The acyl-CoA thioesterase from Deinococci poses a problem of mixed chemistry. The site includes a β-strand whose backbone is available for hydrogen bonding, and whose side chains place positive and negative charges among hydrophobic groups. Beside it lies a helical surface bearing several small residues. A partner that covers such a site displaces water from polar and nonpolar atoms alike.

The target sequence is: MSDTAPLEQDPGAQPRGPVTSIDLQLRFGDTDALGHVNNAVYASYAELGRVDFVERLRLPAGSFILARLAMDFRRQVKLGERCRITTEVARLGTTSVTMRQVMYAEDEVACEFEAVAVWFDYAANRPVPIPPEARARLLGHD

The starting design is a 76-residue minibinder: GPHIESIKVVLRKDFVLVAIRVNGKDVEFLFLIKVDLNNPRIEIDFHFDEEKNEVTVTVRVYQGGEKSEKSKKVKL

Computed backbone of the complex, before any changes:
């Protein structure tokens, strides 16, 4: 039983949409002297996963502004471990998407992320409702 | 308008550093907050104020059933 539930799945829950995954290539520069991945790089890994997600769904680059990033660290990761990060939609609001991401090391959960991003109209300089085509893609209905 | 191009978060026992690149400009936020590096939960909120050309970053650290929270504003 998990004592932490940082990723809320109930309010605004949606049918399961696309799930993407990328392999992470850990670098020596990402580790401390004991060979453990430095906590400083995890946000960057999550960002790579979200960039890949947006690209695979054919959403416009830069259409979202990051409003919140939550990270739950579950275990340390060592250099040499096979790592990947998954990304999927957890909740879809009118102007926002909540993405759940999970980093795995050797198929064990190493870190869990929740990213809240807001669709932004740069011409109007404000958040706007997610366009219908983008909404459909986020839900897997294209 | 604001566009976060990248984010880096540094956790140490005595601080959290949040570094972002916004509209081509690097901005850093140093939060003097104690972190137990054994499985912490970190939440970071970003709020952009377009009229003042400012960004407010709030960091929350959850550990052992306790919450620590600090906010800072920076002019862009």
């Amino acid at each position: 039983m998990s004592d932490t539930a940082p990723l809320e799945q109930d309010p605004g829950a949606q049918p399961r949409g696309p799930v993407t995954s990328i392999d992470l290539q850990l670098r020596f520069g990402d580790t401390d002297a004991l060979g453990h991945v430095n906590n400083a790089v995890y946000a960057s890994y999550a960002e790579l996963g979200r960039v890949d997600f947006v690209e695979r769904l054919r959403l416009p680059a830069g259409s979202f502004i990051l409003a919140r990033l939550a990270m739950d660290f579950r275990r340390q990761v060592k250099l040499g471990e096979r790592c990947r990060i998954t990304t999927e939609v957890a909740r879809l609001g009118t102007t926002s998407v909540t993405m759940r991401q999970v980093m795995y090391a050797e198929d064990e959960v190493a870190c869990e992320f929740e990213a809240v991003a807001v669709w932004f109209d740069y011409a109007a300089n404000r958040p706007v409702p997610i366009p219908p085509e983008a909404r459909a893609r986020l839900l897997g209905h294209d | 308008g604001p566009h976060i191009e990248s984010i880096k978060v540094v956790l140490r026992k005595d601080f959290v550093l949040v570094a972002i690149r916004v509209n081509g400009k690097d901005v850093e936020f140093l939060f003097l907050i104690k972190v137990d590096l054994n499985n912490p939960r970190i939440e970071i909120d970003f709020h952009f104020d377009e009229e003042k050309n400012e960004v407010t970053v709030t960091v929350r650290v959850y550990q052992g059933g306790e919450k620590s929270e600090k906010s800072k504003k920076v002019k862009l």

The structures and binding outcomes described here are all predictions, with no experimental measurement behind them.

At the outset, binder Pro40, Ile42, Ile44 and Phe46, in and just before strand 4, pair through their backbones with target Phe73, Met71, Leu69 and Ala67. Binder strand 1 lies against the helical surface. Each variant is made from, and compared with, the best design so far, called the working design.

## Variant 1: Lys8Ile/Ile44Met

With Lys8Ile/Ile44Met, predicted affinity decreases sharply, and the starting design stays. Binder Lys8, in strand 1, originally rests on target Ala40, while Ile44 pairs with target Leu69. The variant cannot be placed reliably, so its contacts are unknown. Losing a β-branched residue may weaken strand 4, but either mutation could be responsible.

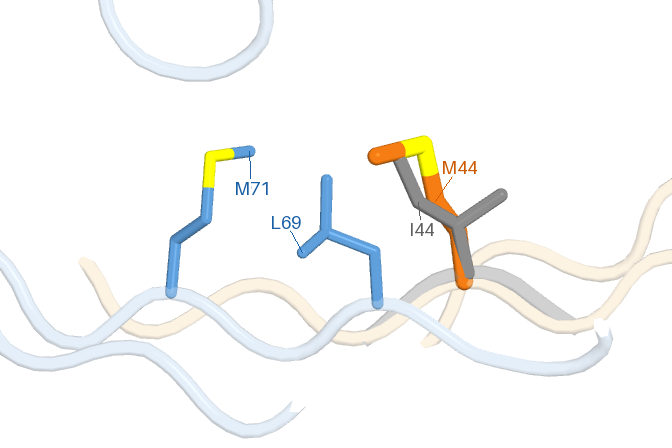
Ile44Met is overlaid on the earlier pose, with the old side chain gray, the new one orange and target Leu69 and Met71 blue. Each close-up shows one of several predicted models, with close polar atoms joined by dashes; some don't hold up in repeat predictions, and the text doesn't count them.

## Variant 2: Leu11Ser

Leu11Ser is predicted to diminish binding and is not kept. The strand 1 leucine lies against target Asn39 and Phe73, whereas serine offers only a hydrogen bond to that asparagine. A polar bond made in competition with water probably does not repay the lost hydrophobic contact.

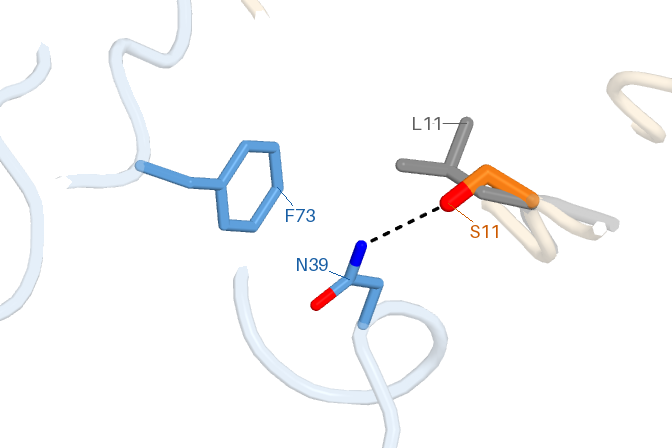
Leu11Ser is shown beside target Asn39 and Phe73.

## Variant 3: Lys8Ala/Ile42Tyr

The modelled interface deteriorates severely with Lys8Ala/Ile42Tyr, and both mutations are discarded. Alanine shortens the side chain that meets target Ala40, and tyrosine adds a large ring where strand 4 pairs with target Met71. Crowding there is plausible, but no dependable complex emerges to show it, and the effects cannot be separated.

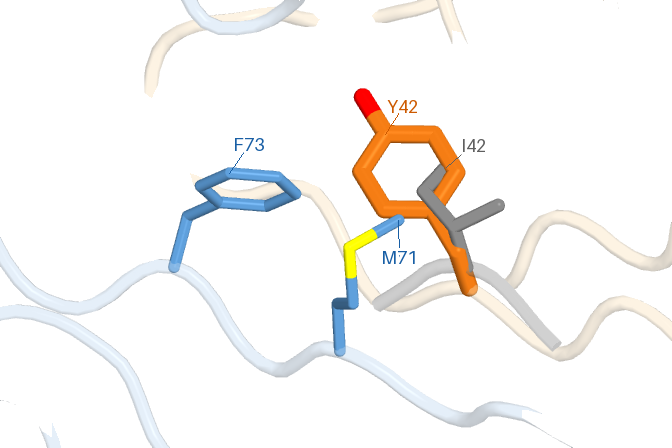
Ile42Tyr is overlaid on the earlier pose near target Met71 and Phe73.

## Variant 4: Lys8Arg/Arg12Leu/Ile44Thr/Phe48Leu

Lys8Arg/Arg12Leu/Ile44Thr/Phe48Leu is predicted to diminish binding greatly, leaving the working design unchanged. Besides altering positions 8 and 44, it replaces binder Arg12, which grazes target Asn38, and Phe48, which covers target Ile65. Strand 4 loses hydrophobic bulk, a possible cause, although the binding mode is too uncertain to implicate any single mutation.

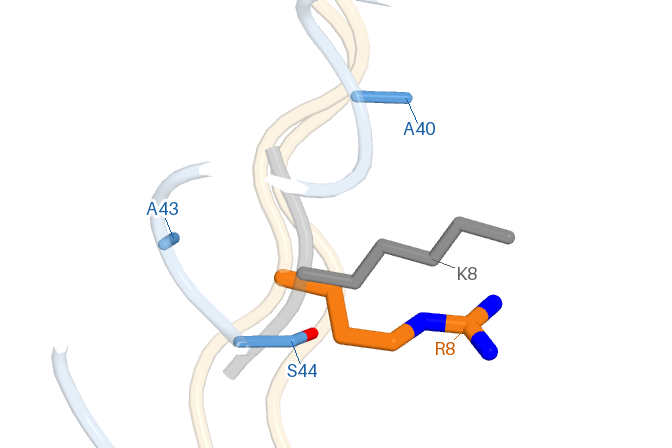
Lys8Arg is superimposed on the earlier pose beside target Ala40, Ala43 and Ser44.

## Variant 5: Glu43Lys

Predicted affinity decreases steeply with Glu43Lys, which is dropped. The strand 4 glutamate touches target Ala70, near target Arg68, and the lysine variant finds no convincing placement. Repulsion is a reasonable inference, since the mutation brings a positive charge toward that arginine.

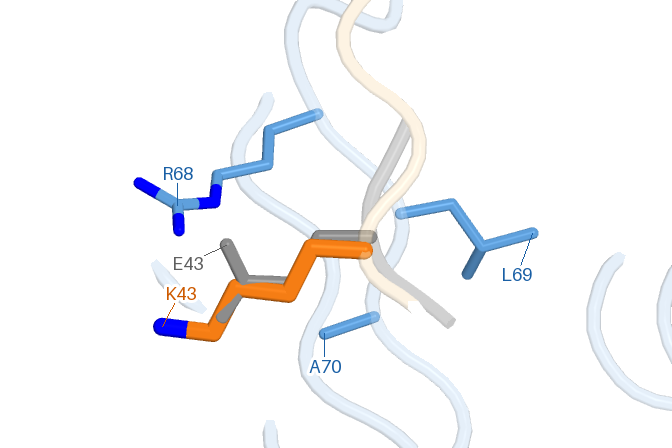
Glu43Lys is overlaid on the earlier pose opposite target Arg68, Leu69 and Ala70.

## Variant 6: Val10Asn/Glu50Phe

Val10Asn/Glu50Phe is predicted to boost binding and becomes the working design. In the loop after strand 4, Glu50 hydrogen-bonds to target Asn125. Phenylalanine gives up the bond but keeps the contact and also reaches target Phe120, a potentially favorable meeting of aromatic rings. In strand 1, Asn10 only brushes target Ala40, where valine sits more closely. Other strand 1 contacts rearrange, and this comparison alone cannot apportion the gain.

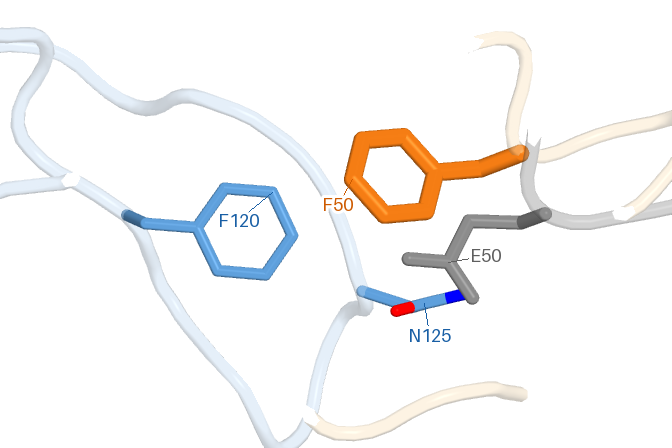
Glu50Phe is shown with target Phe120 and Asn125.

## Variant 7: Ile7Leu

With Ile7Leu, the modelled interface improves, and the mutation is carried forward. In the working design, Ile7 of strand 1 contacts target Leu66. Leucine instead meets target Ala43, and its backbone hydrogen-bonds to target Ser44. Binder Val9 regains contact with target Met71, while the binder's N-terminal loop lets go of target Tyr122. Moving the side-chain branch outward may help strand 1 settle against the helix.

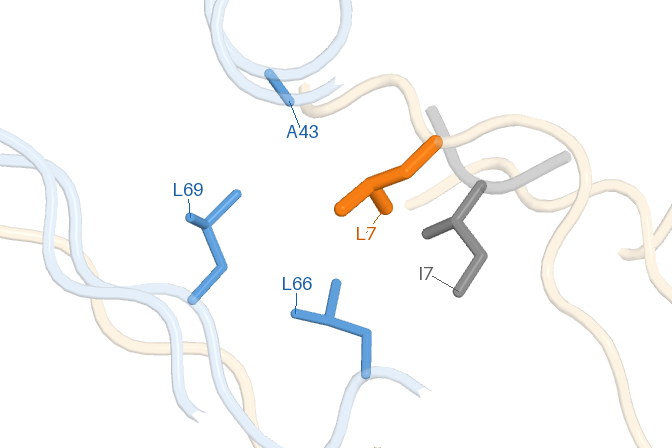
Ile7Leu appears near target Ala43, Leu66 and Leu69, with the old binder overlaid on the new pose.

## Variant 8: Ile42Val

Ile42Val leaves predicted affinity essentially unchanged, so isoleucine stays. Both residues maintain strand 4's backbone bond to target Met71. Both are also β-branched and well suited to strands, which suggests that isoleucine's extra carbon contributes little here.

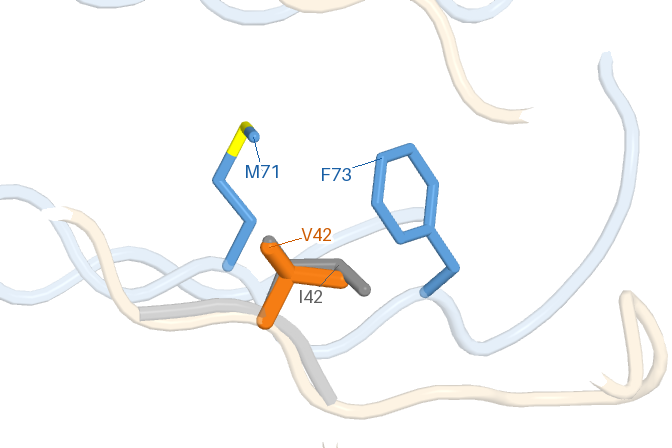
Ile42Val is shown beside target Met71 and Phe73.

## Variant 9: Glu5His/Arg41Tyr/Ile44Glu/Phe50Tyr

Predicted affinity decreases drastically with Glu5His/Arg41Tyr/Ile44Glu/Phe50Tyr, and none of these mutations is retained. Beforehand, binder Glu5 skims target Glu47, Arg41 forms a salt bridge with target Asp72, and Phe50 nestles among target Ile65, Phe120 and Pro127. Afterward there is no trustworthy pose. Removing the bridging charge could be costly, as could placing a carboxylate opposite target Leu69, but the causes remain entangled.

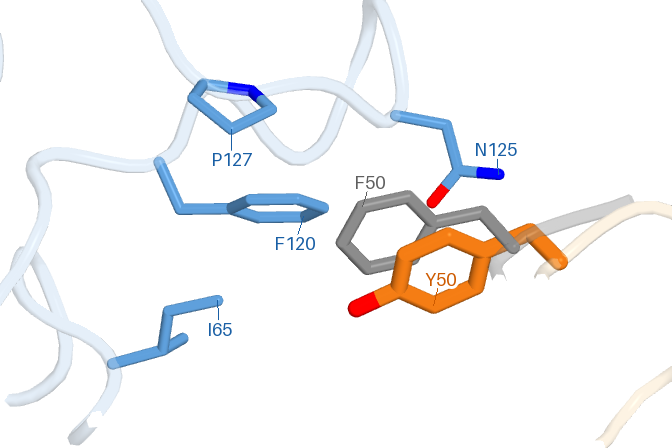
Phe50Tyr is overlaid on the earlier pose among target Ile65, Phe120, Asn125 and Pro127.

## Variant 10: Asn10Val

The modelled interface holds steady under the reversion Asn10Val, and the working design keeps asparagine. Either side chain rests on target Ala40. This indifference suggests that Glu50Phe supplies most of the gain in variant 6.

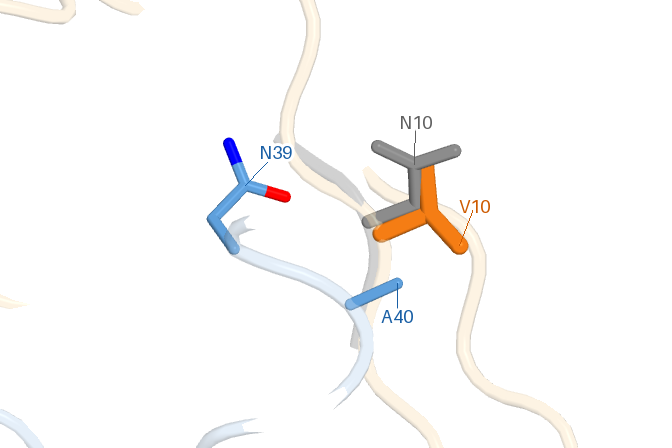
Asn10Val is shown next to target Asn39 and Ala40.

## Variant 11: Asn39Arg

Predicted affinity increases with the binder mutation Asn39Arg, which is adopted. In the loop before strand 4, asparagine touches target Phe73 and Arg74. Arginine keeps the latter contact and adds a hydrogen bond to that residue's backbone. Its long reach may let it donate this bond despite the neighboring positive charge.

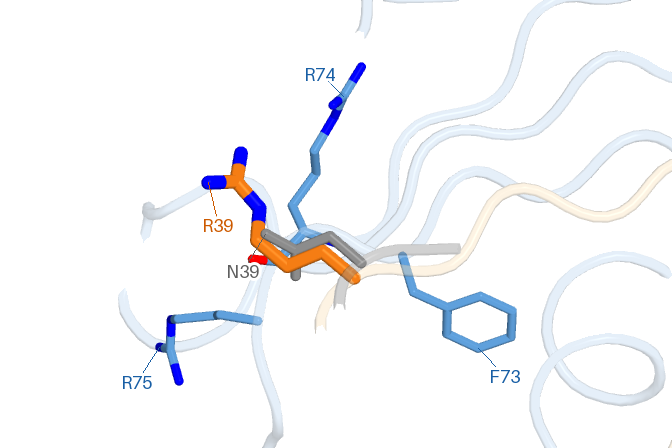
Binder Asn39Arg is shown with target Phe73, Arg74 and Arg75.

## Variant 12: Ile44Trp

Ile44Trp is predicted to diminish binding sharply and is rejected. Tryptophan preserves the backbone bond to target Leu69 and adds contacts with target Ala43, Leu69 and Met71. However, binder Leu7 and Leu11 lose their backbone hydrogen bonds to target Ser44 and Asn39. The bulky indole appears to gain its contacts at the expense of strand 1's fit.

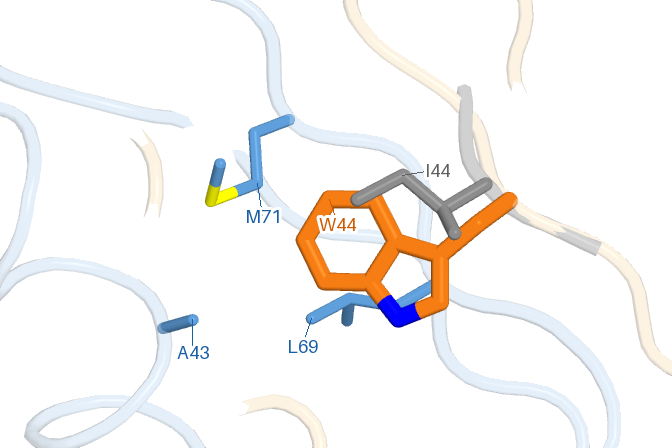
Ile44Trp is shown among target Ala43, Leu69 and Met71.

## Variant 13: Ile4Tyr/Arg41Ile

With Ile4Tyr/Arg41Ile, the modelled interface deteriorates, and the working design stands. Tyr4, in the binder's N-terminal loop, makes fuller contact with target Leu66 than isoleucine does. Binder Ile41 still touches target Asp72 but cannot complement its charge. Binder Arg39 now bridges to that aspartate and abandons target Arg74. This exchange may explain the loss, although neither mutation is tested alone.

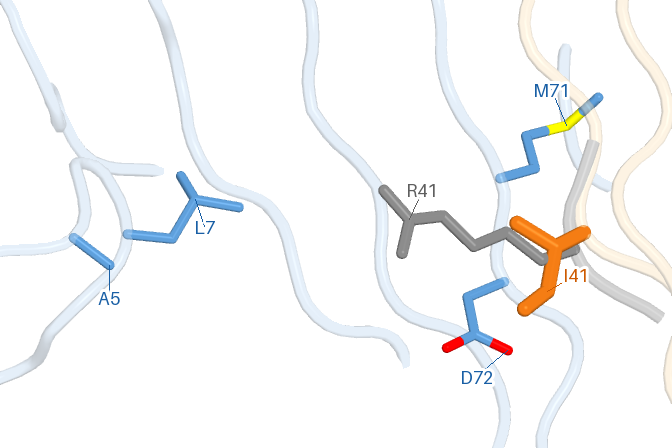
Arg41Ile is shown near target Ala5, Leu7, Met71 and Asp72.

## Variant 14: Lys8Ile/Leu11Gly

Lys8Ile/Leu11Gly brings a large decrease in predicted affinity and is set aside. Ile8 sits more closely on target Ala40 than lysine does, but Gly11 scarcely reaches target Asn39, losing leucine's backbone bond there and its contact with target Phe73. Together with Leu11Ser, this points to a need for hydrophobic bulk at position 11, without clearing Lys8Ile.

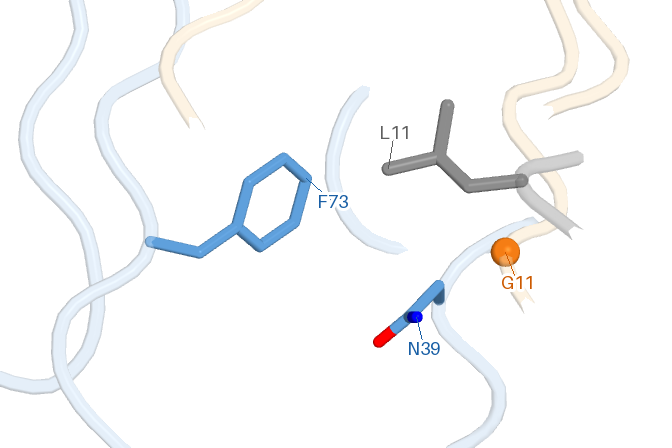
Leu11Gly is shown beside target Asn39 and Phe73.

## Variant 15: Glu43Asp

Glu43Asp is predicted to diminish binding, so glutamate remains. In the working design, Glu43 forms a salt bridge with target Arg68 and touches target Ala70. Aspartate keeps both interactions and also lies against the arginine. The contacts do not explain the decline, though the shorter side chain may bridge with poorer geometry.

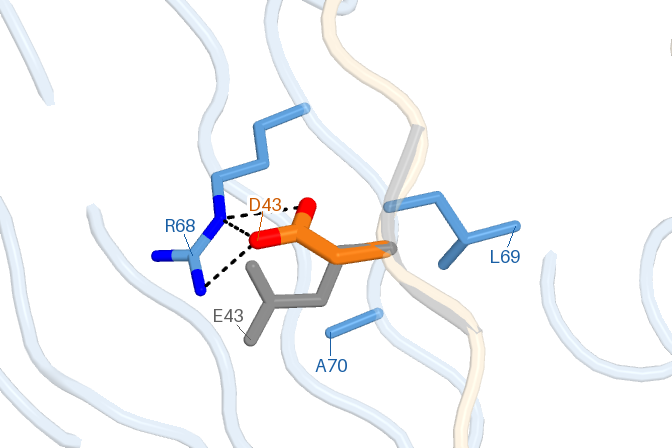
Glu43Asp is shown opposite target Arg68, Leu69 and Ala70.

## Variant 16: Lys13Pro/Leu32Pro/Glu54Thr/Tyr62Ile

Predicted affinity increases with Lys13Pro/Leu32Pro/Glu54Thr/Tyr62Ile, and all four mutations enter the working design. Position 13 lies in a loop, 32 in strand 3, and 54 and 62 in strand 5. None contacts the target consistently, before or after. Binder Glu43 shifts its packing from target Ala70 to Arg68, which hardly accounts for the gain. An indirect effect on the binder's fold is possible.

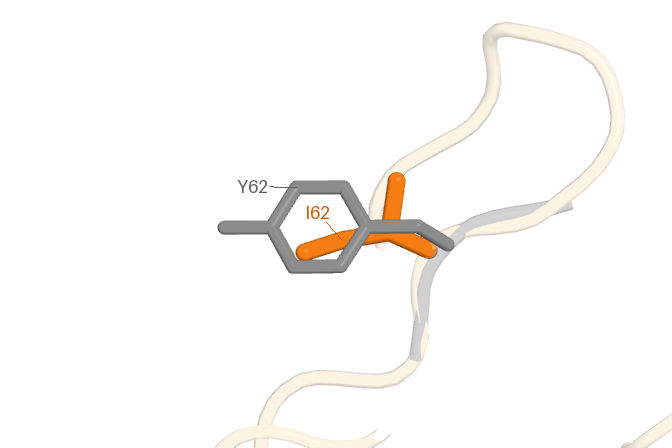
Tyr62Ile is shown with no target residue near enough to draw.

## Variant 17: Ile20Leu/Arg39Lys/Pro40Ile/Lys73Thr

The modelled interface deteriorates under Ile20Leu/Arg39Lys/Pro40Ile/Lys73Thr, which is not carried forward. Binder positions 20 and 73, in strands 2 and 6, make no lasting target contact. Ile40 preserves proline's backbone bond and contact with target Phe73, but Lys39 merely grazes that residue and loses arginine's contact with target Arg74. Binder Phe50 also loses touch with target Ile65. These losses may outweigh contacts gained elsewhere, though no mutation can be singled out.

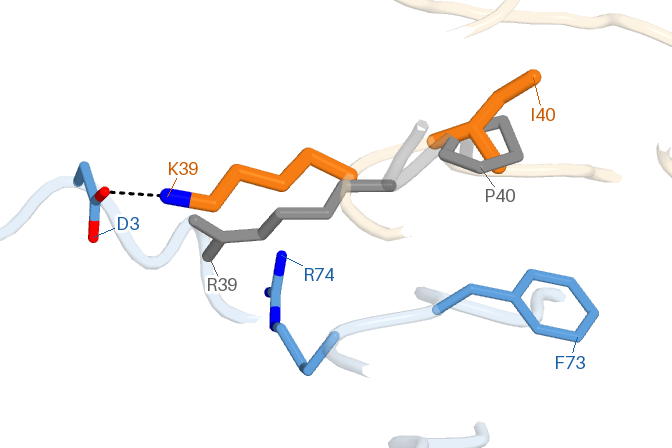
Pro40Ile and Arg39Lys are shown near target Asp3, Phe73 and Arg74.

## What the target asks of a binder

The best design is variant 16, whose predicted binding is far better than that of the start. It carries Ile7Leu/Val10Asn/Lys13Pro/Leu32Pro/Asn39Arg/Glu50Phe/Glu54Thr/Tyr62Ile, and its interface is modelled with confidence.

Its sequence is: GPHIESLKVNLRPDFVLVAIRVNGKDVEFLFPIKVDLNRPRIEIDFHFDFEKNTVTVTVRVIQGGEKSEKSKKVKL

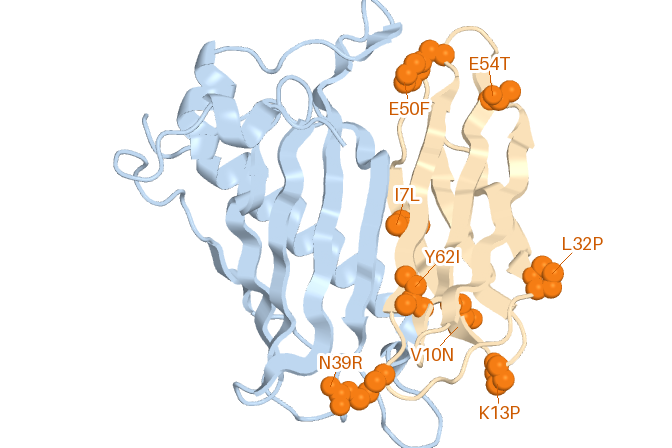
The final complex shows the target in pale blue and the binder in pale orange, with side chains that differ from the start as orange spheres.

The predictions favor a binder that pairs with the target strand from Ala67 to Phe73, using the backbones of binder positions 40, 42, 44 and 46. Compact β-branched hydrophobes suit the middle: isoleucine or valine at 42 and isoleucine at 44. The intervening side chains supply complementary charges, with Arg41 facing target Asp72, and Glu43 and Asp45 facing target Arg68.

Around this strand, the models favor leucine at 7 against target Ala43, leucine at 11 against target Asn39 and Phe73, and arginine at 39 beside target Arg74. Binder Phe46 and Phe48 cover target Leu66 and Ile65, while Phe50 extends the hydrophobic contact to target Phe120 and Pro127. Position 10 accepts either valine or asparagine.

The predictions disfavor shrinking binder Leu11, shortening Glu43 or reversing its charge, and placing tryptophan at 44. Other replacements at 44, those at 8 and 41, and tyrosine at 42 also warrant caution, although they fare poorly only in combinations that leave their own effects unresolved.